Mutating a nanobody against a Streptomyces DUF6011 protein

The target is a DUF6011 domain-containing protein from Streptomyces, and the sequence used here may be just one domain of it. None of the binders below has been made or tested, so every structure and every effect on binding is a computed prediction.

Target sequence: MGAPTIDWPELDAVEDGYYAILDPDDQSTVTYWRRVRTPRVNSLRAWPAKACYGPPIPLRSQLPENPGARIEFVSAWSKKRRTYLDRIVSAIAAQPEVAARCFADLRTRCWSCGRALRDETSKTLGIGPECRSGMDPAALARYCTPEVGKAHAAHLATLRAALPAAGR

Starting nanobody, 118 residues: QVQLVESGGGLVQAGGSLRLSCAASGSIFSTYKMGWYRQAPGKQRDFLAVIRSSGRAAYADSVKGRFTISRDNAKNTAYLQMNSLKVEDTAVYYCAAILESEPFTSYWGQGTQVTVSS

Structure prediction before any mutation:
């Protein structure tokens, strides 16, 4: 049983895995996210690990030296960051199955474990054979409905339009 | 990334006191706000208290005045002092570390049982 979600209950229904959505602050950028929920960890993190989306994390050199001014600066940044993250959660939680399949298409990686997809069946489904066999069948079936397929195609087209033209 | 271990739970009589400790390792403690939560059988995990790296604390109304959260940044430890304990405080108590820069990310301890007898 995984740790509870703090502040974003919509994430309770978001399965562990990888997600792609349009950057809410920049329609020319796709953002990627990794969901992890275990008894000890509850996270939705930018992917890859070094990715940094939304309001830039302040460098140490940008922080005021005065302690009171530093607290105020961090508070203002935290509020902007929180608003951005609320929009990320809303976008993923609205159709998590669609965002997961878009990740797999854009990165050619399993939306469940993040490993590269090699065979045509896995690329079509967005999920590798080991993950398919180990996943709760009810959860896996949720990702494969006709409704998800239609929303996935439309959303993927939007995300691909946001990517750089390199390697058309 | 950060590992948390709670200690200090046990059996205590109503009206008594207990101090819980949460030792953190594996990451920079000052980048986290620290929180205490509890879960009684069949109930959802409830917020009790949170303390920022600055030392600023906030409390749930149900425990305000009875519970005090504190932290010792040099020892990488957070504490929950619980006074005037009631039978209703019986629960598993969990420590949480929440990144101040990425509040989606929380780390949790294994929990420590507190049992208050009448």
């Amino acid at each position: 049983m995984g740790a509870p979600t703090i502040d974003w209950p919509e994430l309770d229904a978001v399965e562990d895995g990888y997600y792609a959505i349009l950057d809410p602050d920049d329609q020319s950028t796709v953002t990627y996210w990794r969901r992890v929920r275990t008894p000890r960890v509850n996270s939705l993190r930018a992917w890859p690990a070094k990715a940094c989306y939304g309001p830039p994390i302040p460098l140490r050199s940008q922080l005021p030296e005065n302690p009171g001014a530093r607290i105020e600066f961090v508070s203002a940044w935290s509020k902007k960051r929180r608003t951005y993250l609320d929009r990320i959660v809303s976008a993923i939680a609205a159709q998590p199955e669609v965002a997961a399949r878009c990740f797999a298409d854009l990165r050619t990686r399993c939306w469940s474990c993040g490993r590269a997809l090699r065979d045509e069946t896995s690329k079509t489904l967005g999920i590798g054979p080991e993950c398919r066999s180990g996943m709760d069948p009810a959860a896996l079936a949720r990702y494969c409905t006709p409704e998800v397929g239609k929303a996935h195609a439309a959303h993927l087209a939007t995300l691909r339009a946001a990517l750089p033209a390199a390697g058309r | 990334q950060v590992q948390l271990v709670e200690s200090g739970g046990g059996l205590v009589q109503a009206g008594g006191s207990l101090r819980l400790s949460c030792a953190a390792s594996g990451s920079i403690f000052s980048t986290y706000k620290m929180g205490w939560y509890r879960q009684a059988p069949g109930k959802q995990r409830d917020f009790l208290a949170v303390i920022r790296s600055s030392g600023r604390a906030a409390y749930a109304d149900s425990v305000k005045g009875r519970f005090t959260i504190s932290r010792d940044n040099a020892k990488n430890t957070a504490y929950l002092q619980m006074n005037s304990l009631k039978v209703e405080d019986t629960a598993v108590y969990y420590c949480a570390a929440i990144l101040e820069s990425e509040p989606f990310t929380s780390y949790w301890g294994q929990g420590t049982q507190v049992t208050v007898s009448s």

Residues are numbered sequentially along each chain, not by an antibody scheme. The site on the target includes an N-terminal loop (A3, P4, I6, D7, W8), a strand running from V41 to R45, and helical residues such as S78, R81, L85 and V89. The nanobody meets it mostly through CDR3, with help from its framework residues Y37, R45 and W108.

Each trial mutates the parent, meaning the best nanobody so far. Mutations are carried forward only when the variant becomes the new parent.

Trial 1. Binder I98 rests against target I6, and binder S101 only grazes target R81. What does I98R/S101K do?

Prediction: The variant outperforms the starting design in silico and becomes the parent. R98 keeps the contact with target I6 and adds a salt bridge to target D7, while K101 finds no steady partner. Arginine's long stem and charged tip plausibly suit a hydrophobic residue next to an acidic one, though the two mutations are not tested separately.

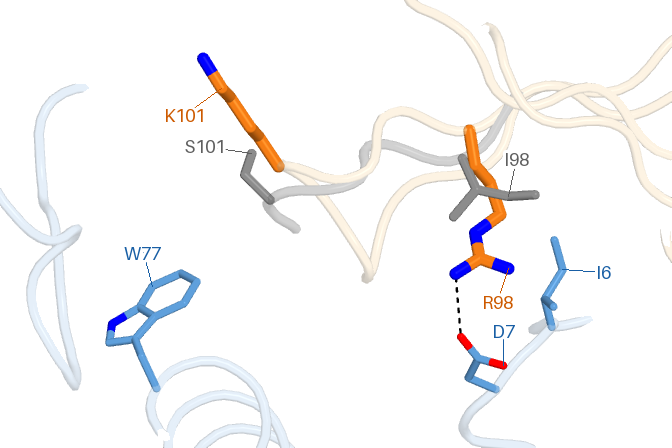
I98R/S101K near target I6, D7 and W77, with old side chains in gray, new ones in orange and target residues in blue. Throughout, dashed lines are the polar contacts of just the one model drawn; only those that persist from model to model count as bonds in the text.

Trial 2. Binder R98 touches target I6 and pairs with target D7, while K101 and E102 have no steady contacts. How does R98I/K101S/E102S fare?

Prediction: It underperforms the parent in silico by a wide margin. I98 retains only the packing on target I6, and neither serine engages the target. The lost salt bridge probably contributes. This variant is also the starting design plus E102S, so the size of the drop hints at a role for E102 that these contacts do not explain.

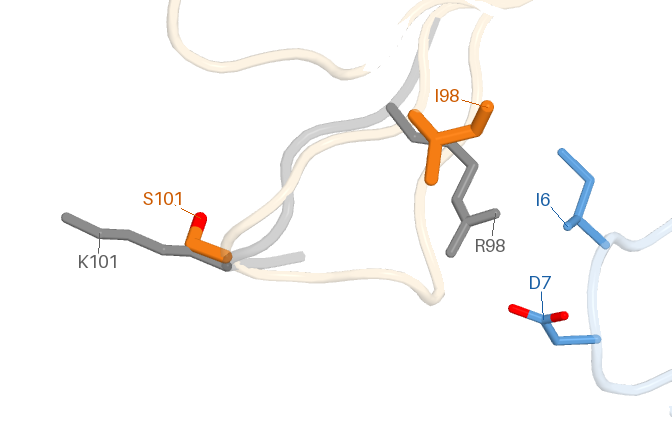
R98I/K101S with target I6 and D7.

Trial 3. Binder P103 lies against target W8 and L85, and R98 contacts target I6 and D7. What follows from R98K/P103F?

Prediction: The pair is predicted to be harmful. K98 keeps the salt bridge but leaves target I6, F103 trades target W8 for R81 while staying on L85, and binder F104 loses target W33. The bulkier ring may disturb the loop's packing, although lysine could share the blame.

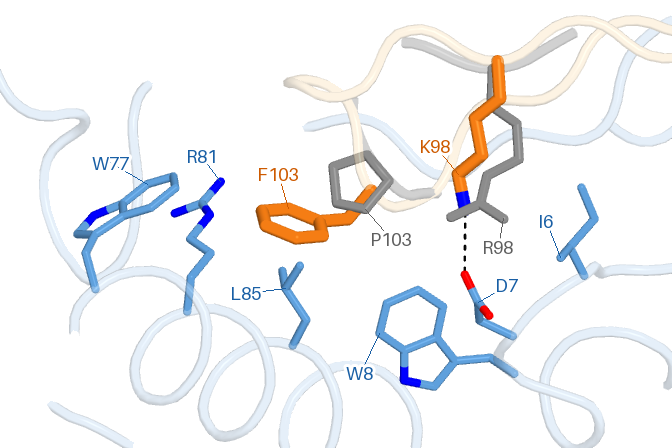
R98K/P103F with target I6, D7, W8, W77, R81 and L85.

Trial 4. Binder F104 sits among target W8, L11, W33, L44, L85 and V89. Its neighbor T105 touches target S43 and hydrogen-bonds to target R45. What is the effect of F104H/T105I?

Prediction: These mutations are predicted to destabilize the complex severely, and no reliable binding pose emerges. Histidine is probably too polar for that hydrophobic pocket, and isoleucine lacks threonine's hydrogen-bonding hydroxyl. Either change could be responsible.

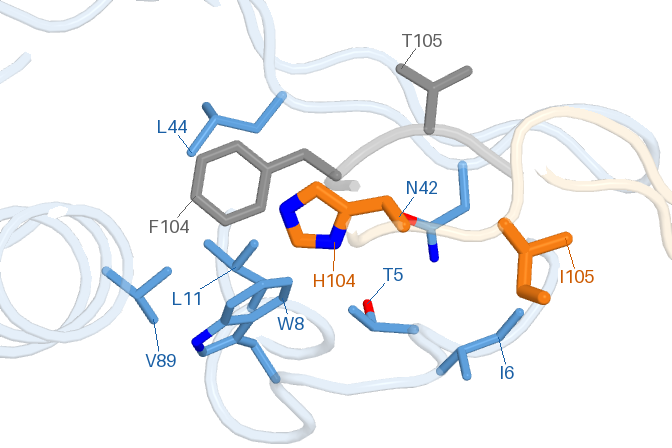
F104H/T105I laid onto the parent's pose, with target I6, W8, L11, N42, L44 and V89.

Trial 5. Binder P103 and F104 both contact target W8 and L85, while S106 touches target I6 and forms a backbone hydrogen bond with target N42. What happens with P103A/F104Y/S106W?

Prediction: The variant falls far below the parent in silico and cannot be placed with confidence. Tyrosine may push a hydroxyl into nonpolar surroundings, alanine may loosen the loop, and tryptophan may crowd the strand.

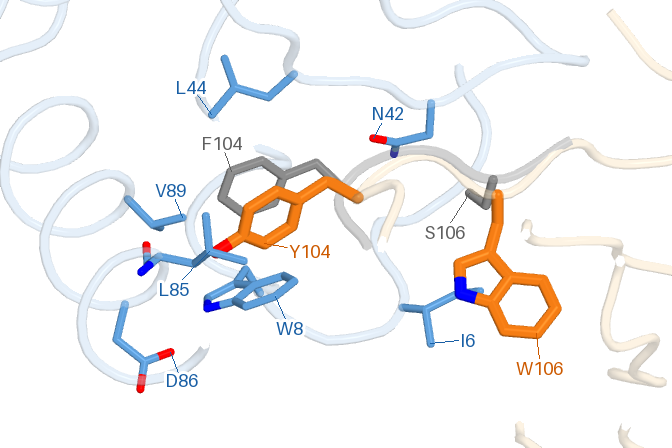
F104Y/S106W laid onto the parent's pose, with target I6, W8, N42, L44, L85 and V89.

Trial 6. Binder F104 occupies the target's hydrophobic pocket, and T105 contacts target S43 and R45. How does F104W/T105V compare with the parent?

Prediction: It is predicted to be very harmful, leaving the binding mode uncertain. Tryptophan is hydrophobic but may be too large for the pocket. Valine copies threonine's shape without its hydroxyl, which could be a separate cost.

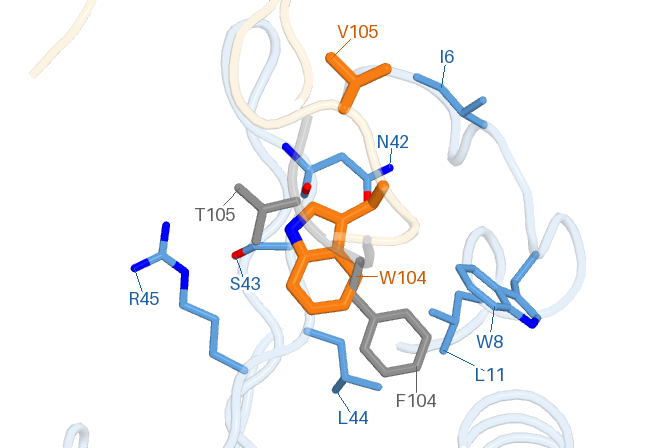
F104W/T105V laid onto the parent's pose, with target W8, L11, S43, L44 and R45.

Trial 7. Binder Y107 leans on target V41 and hydrogen-bonds to target R45, while R98 spans target I6 and D7. What does R98K/Y107N do?

Prediction: The variant strongly underperforms in silico. K98 holds only the salt bridge, and N107 merely brushes target R40 and V41. Asparagine seems too short to replace tyrosine, a reading that fits the milder loss in trial 3, which also contains R98K.

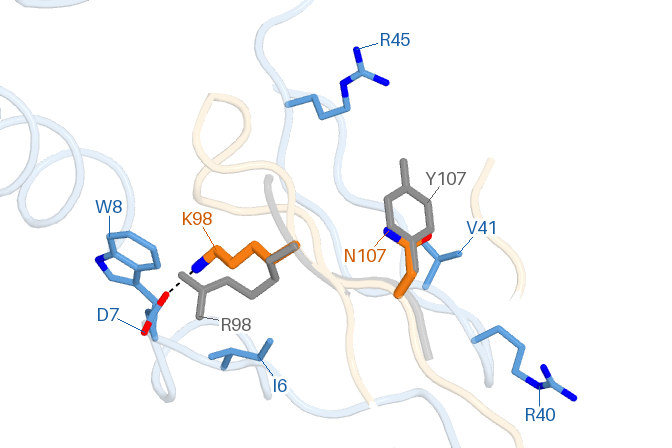
R98K/Y107N with target I6, D7, R40, V41 and R45.

Trial 8. Binder I28, in CDR1, has no steady contact with the target. S106 touches target I6 and pairs with the backbone of target N42. What comes of I28T/S106Y?

Prediction: The pair is predicted to stabilize the complex, and both mutations pass into the parent. Y106 keeps serine's contacts and adds a hydrogen bond to target D7. Elsewhere, the backbone of binder E100 gains a hydrogen bond to target R81, while R98 leaves target I6 and P103 leaves target W8. Because T28 has no steady partner, tyrosine is the likelier source of the gain, though it is not isolated.

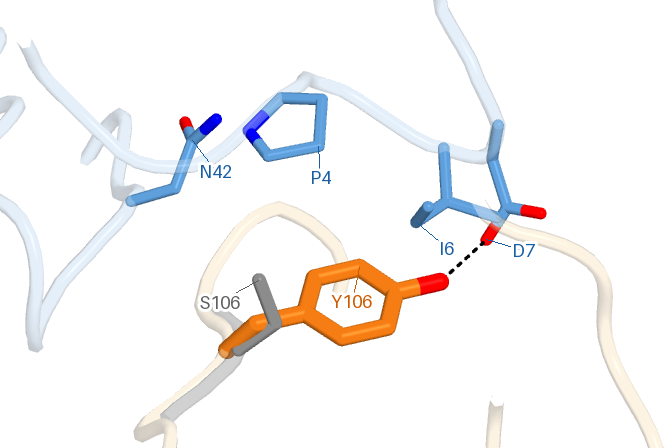
S106Y with target P4, I6, D7 and N42.

Trial 9. In this parent, binder R98 forms a salt bridge with target D7, and binder E102 forms one with target R45. What is expected of R98I/E102L?

Prediction: A large destabilization is predicted, with no dependable pose. Neither hydrophobic replacement can pair with a charge, so the loss of one or both salt bridges is a reasonable explanation. Trial 2, which removes the same charges, points the same way.

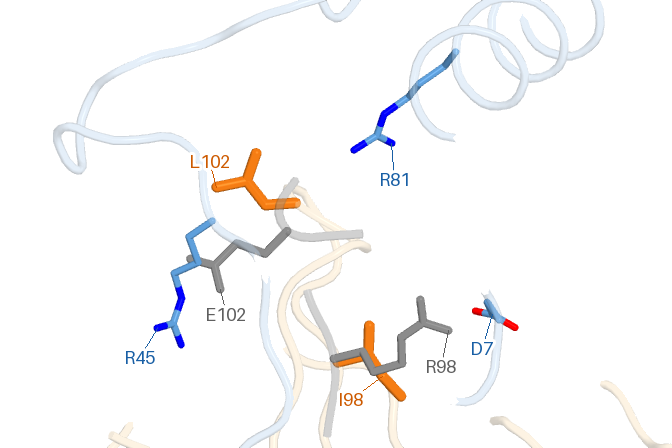
R98I/E102L laid onto the parent's pose, with target D7, R45 and R81.

Trial 10. The backbone of binder E100 hydrogen-bonds to target R81, and P103 rests on target L85. How does E100D/P103W fare?

Prediction: It underperforms badly in silico. W103 spreads over target W8, S78, R81, R82 and L85, and binder T105 regains a hydrogen bond to target R45, but D100 has no steady contact. The added contacts do not explain the result. Losing proline's rigidity or the bond to target R81 may outweigh them.

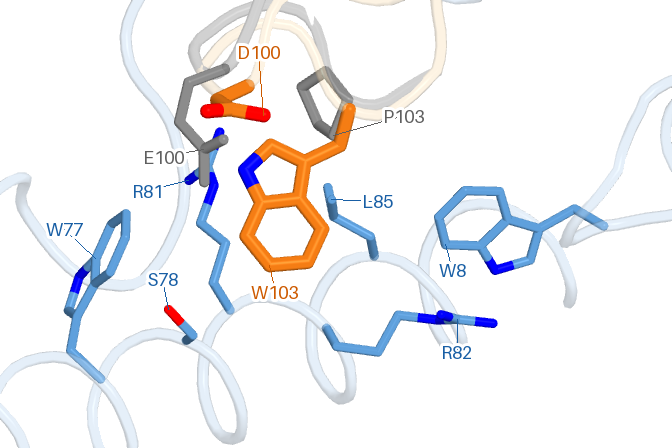
E100D/P103W with target W8, W77, S78, R81, R82 and L85.

Trial 11. Binder P103 touches target L85, and Y107 contacts target V41 and R45. What happens with P103G/Y107F?

Prediction: The combination is predicted to be highly harmful, and its placement on the target is unresolved. Glycine may make the loop too flexible, while phenylalanine lacks the hydroxyl that could bond to target R45.

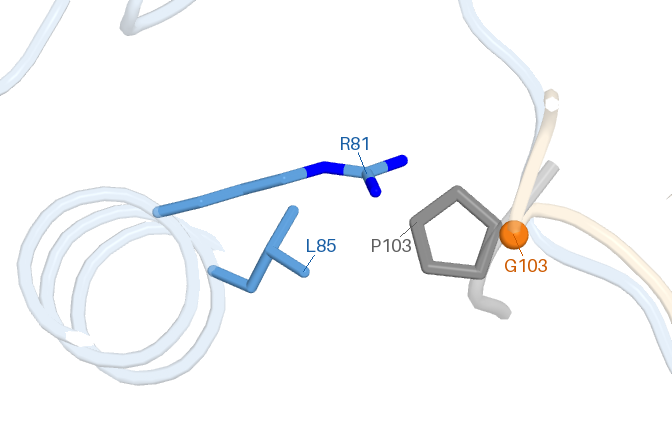
P103G laid onto the parent's pose, with target R81 and L85.

Trial 12. Binder F104 is now surrounded by target W8, W33, L44, L85, I88 and V89, and T105 lies against target S43. What does F104D/T105W do?

Prediction: It is predicted to destabilize the complex greatly, and no trustworthy pose is found. Burying aspartate's charge among hydrophobic side chains is likely to be costly, and tryptophan may not fit beside the strand.

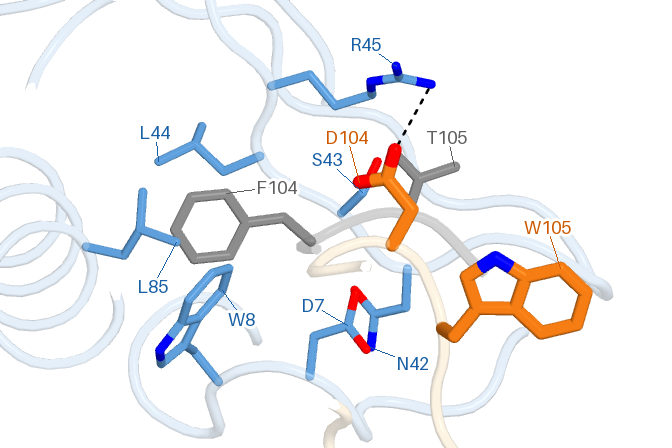
F104D/T105W with target W8, N42, S43, L44, R45 and L85.

Trial 13. Binder F104 fills the pocket, T105 touches target S43, and Y106 contacts target I6, D7 and N42. What follows from F104A/T105I/Y106S?

Prediction: In silico the variant does far worse than the parent, and its contacts cannot be assigned reliably. Alanine would leave the pocket largely empty, though the other two mutations may add to the damage.

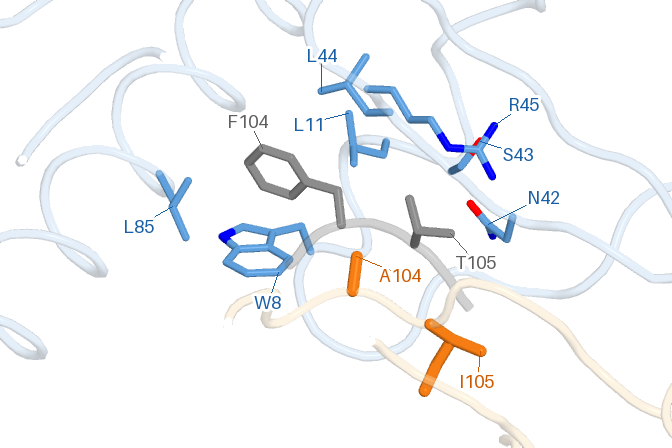
F104A/T105I laid onto the parent's pose, with target W8, L11, S43, L44, R45 and L85.

Trial 14. Binder K101 only skims target I57 and R81, while Y106 lies on target I6 and hydrogen-bonds to target D7 and N42. How does K101G/Y106S compare?

Prediction: It underperforms the parent in silico. S106 keeps just the backbone bond to target N42, and G101 makes no steady contact. Binder R98 and P103 return to target I6 and W8, while E100 loses its bond to target R81. This reverses the shifts of trial 8 and suggests that tyrosine suits position 106 better than serine, although glycine may also matter.

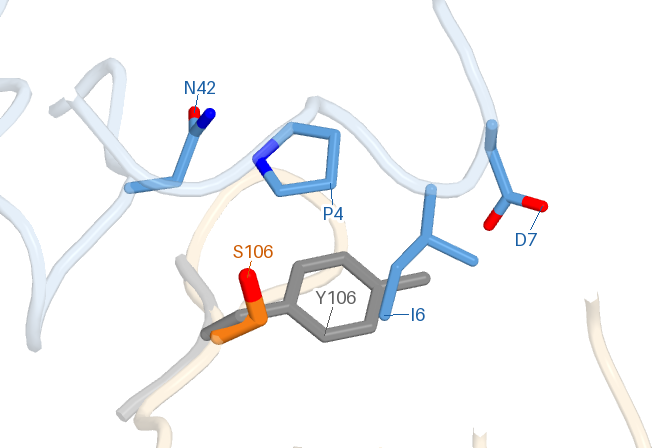
Y106S with target P4, I6, D7 and N42.

Trial 15. Binder P103 sits against target L85, and Y107 engages target V41 and R45. What is the effect of P103L/Y107Q?

Prediction: The predicted harm is large, and no clear binding mode remains. Leucine is hydrophobic like proline but does not constrain the backbone, and glutamine offers no ring to lay on target V41. Either loss could account for the result.

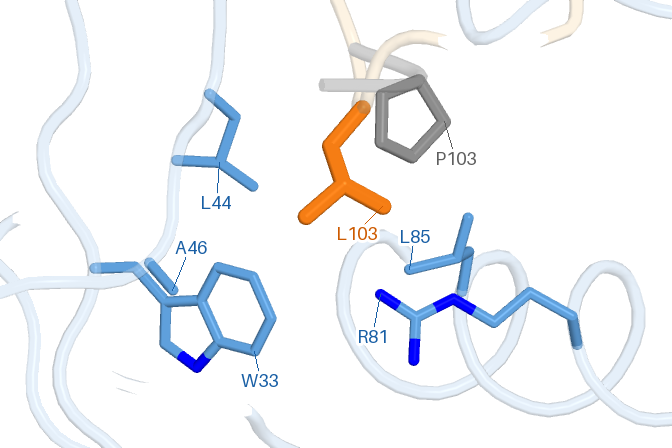
P103L with target W33, L44, A46, R81 and L85.

Trial 16. Binder P103 touches target L85, with F104 in the pocket next to it. What comes of P103V/F104H?

Prediction: The variant underperforms sharply in silico and yields no convincing pose. As in trial 4, a polar ring probably suits the pocket poorly, but again histidine arrives with a second mutation.

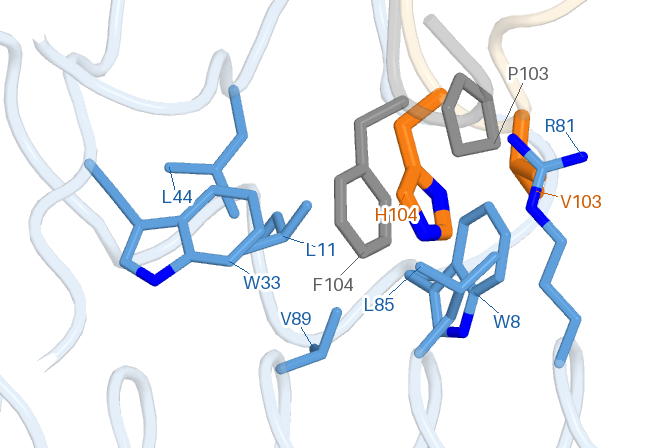
P103V/F104H laid onto the parent's pose, with target W8, L11, W33, L44, L85 and V89.

Trial 17. Binder K101 grazes target I57 and R81, T105 touches target S43, and Y107 contacts target V41 and R45. What does K101R/T105V/Y107N do?

Prediction: Together they are predicted to destabilize the complex heavily, and the pose is uncertain. K101R preserves the charge, so suspicion falls mainly on the two mutations along the target strand, both seen in earlier unfavorable variants.

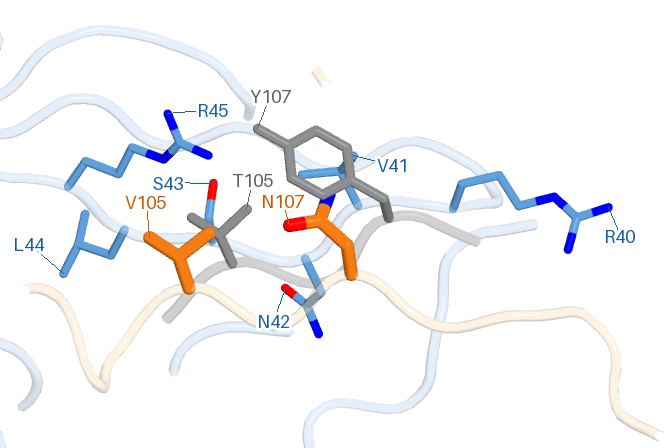
T105V/Y107N with target R40, V41, N42, S43, L44 and R45.

Trial 18. Binder E100 bonds through its backbone to target R81, F104 fills the pocket, and Y106 contacts target I6, D7 and N42. How does E100Q/F104L/Y106T fare?

Prediction: The set is predicted to be helpful, and the variant becomes the parent. Q100 hydrogen-bonds to target S78. L104 nestles among target W8, L44, L85 and V89 and adds a backbone hydrogen bond with target L44. T106 keeps target I6 and N42 but gives up D7. Binder K101 also gains packing on target I57, P103 regains target W8, and T105 bonds to target R45. Leucine may let the loop settle closer to the strand while keeping the pocket nonpolar, but no single mutation can be credited.

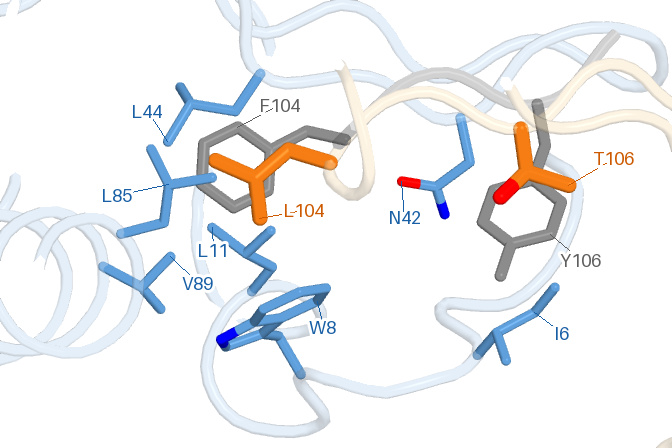
F104L/Y106T with target I6, W8, L11, N42, L44, L85 and V89.

The best design overall comes from trial 18 and far outperforms the starting nanobody in silico, with a confidently modelled interface. Relative to the start, it carries I28T/I98R/E100Q/S101K/F104L/S106T.

Final sequence: QVQLVESGGGLVQAGGSLRLSCAASGSTFSTYKMGWYRQAPGKQRDFLAVIRSSGRAAYADSVKGRFTISRDNAKNTAYLQMNSLKVEDTAVYYCAARLQKEPLTTYWGQGTQVTVSS

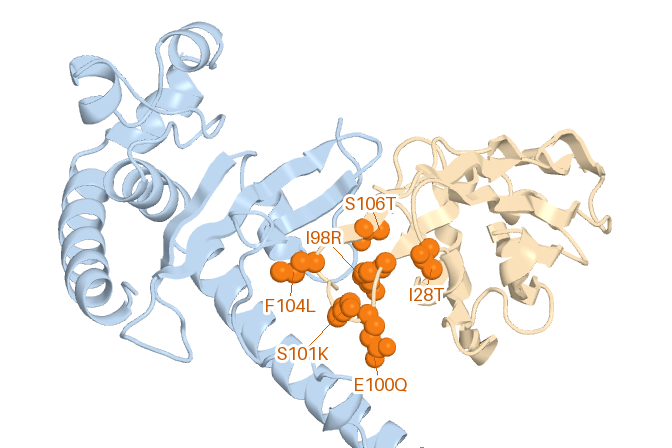
The whole final complex, with the target in pale blue, the binder in pale orange and side chains that differ from the start as orange spheres.

The predictions favor a binder that runs alongside the target strand and fills the hydrophobic pocket beside it. Binder positions 104, 106 and 108 pair backbone to backbone with target L44, N42 and R40. At 104, the favored designs have a nonpolar side chain of moderate size, leucine or phenylalanine. Around it they keep proline at 103 against target L85, threonine at 105 by target S43, and tyrosine at 107 on target V41, with the last two hydrogen-bonding to target R45. Position 106 accepts threonine or tyrosine against target I6.

At the edges, the predictions favor arginine at 98 for target I6 and D7, and retaining glutamate at 102, which can pair with target R45. Glutamine at 100 and lysine at 101 fit alongside the target helix bearing S78 and R81. The binder's framework contacts, including Y37, R45 and W108 on the target's N-terminal loop, are never varied.

The predictions disfavor variants with a polar, charged, tiny or oversized residue at 104, any of the tried replacements for binder P103, T105 or Y107, or loss of the charges at 98 and 102. Extra contacts alone do not ensure a better predicted complex. Since every trial changes several residues, these preferences are inferred from combinations of mutations.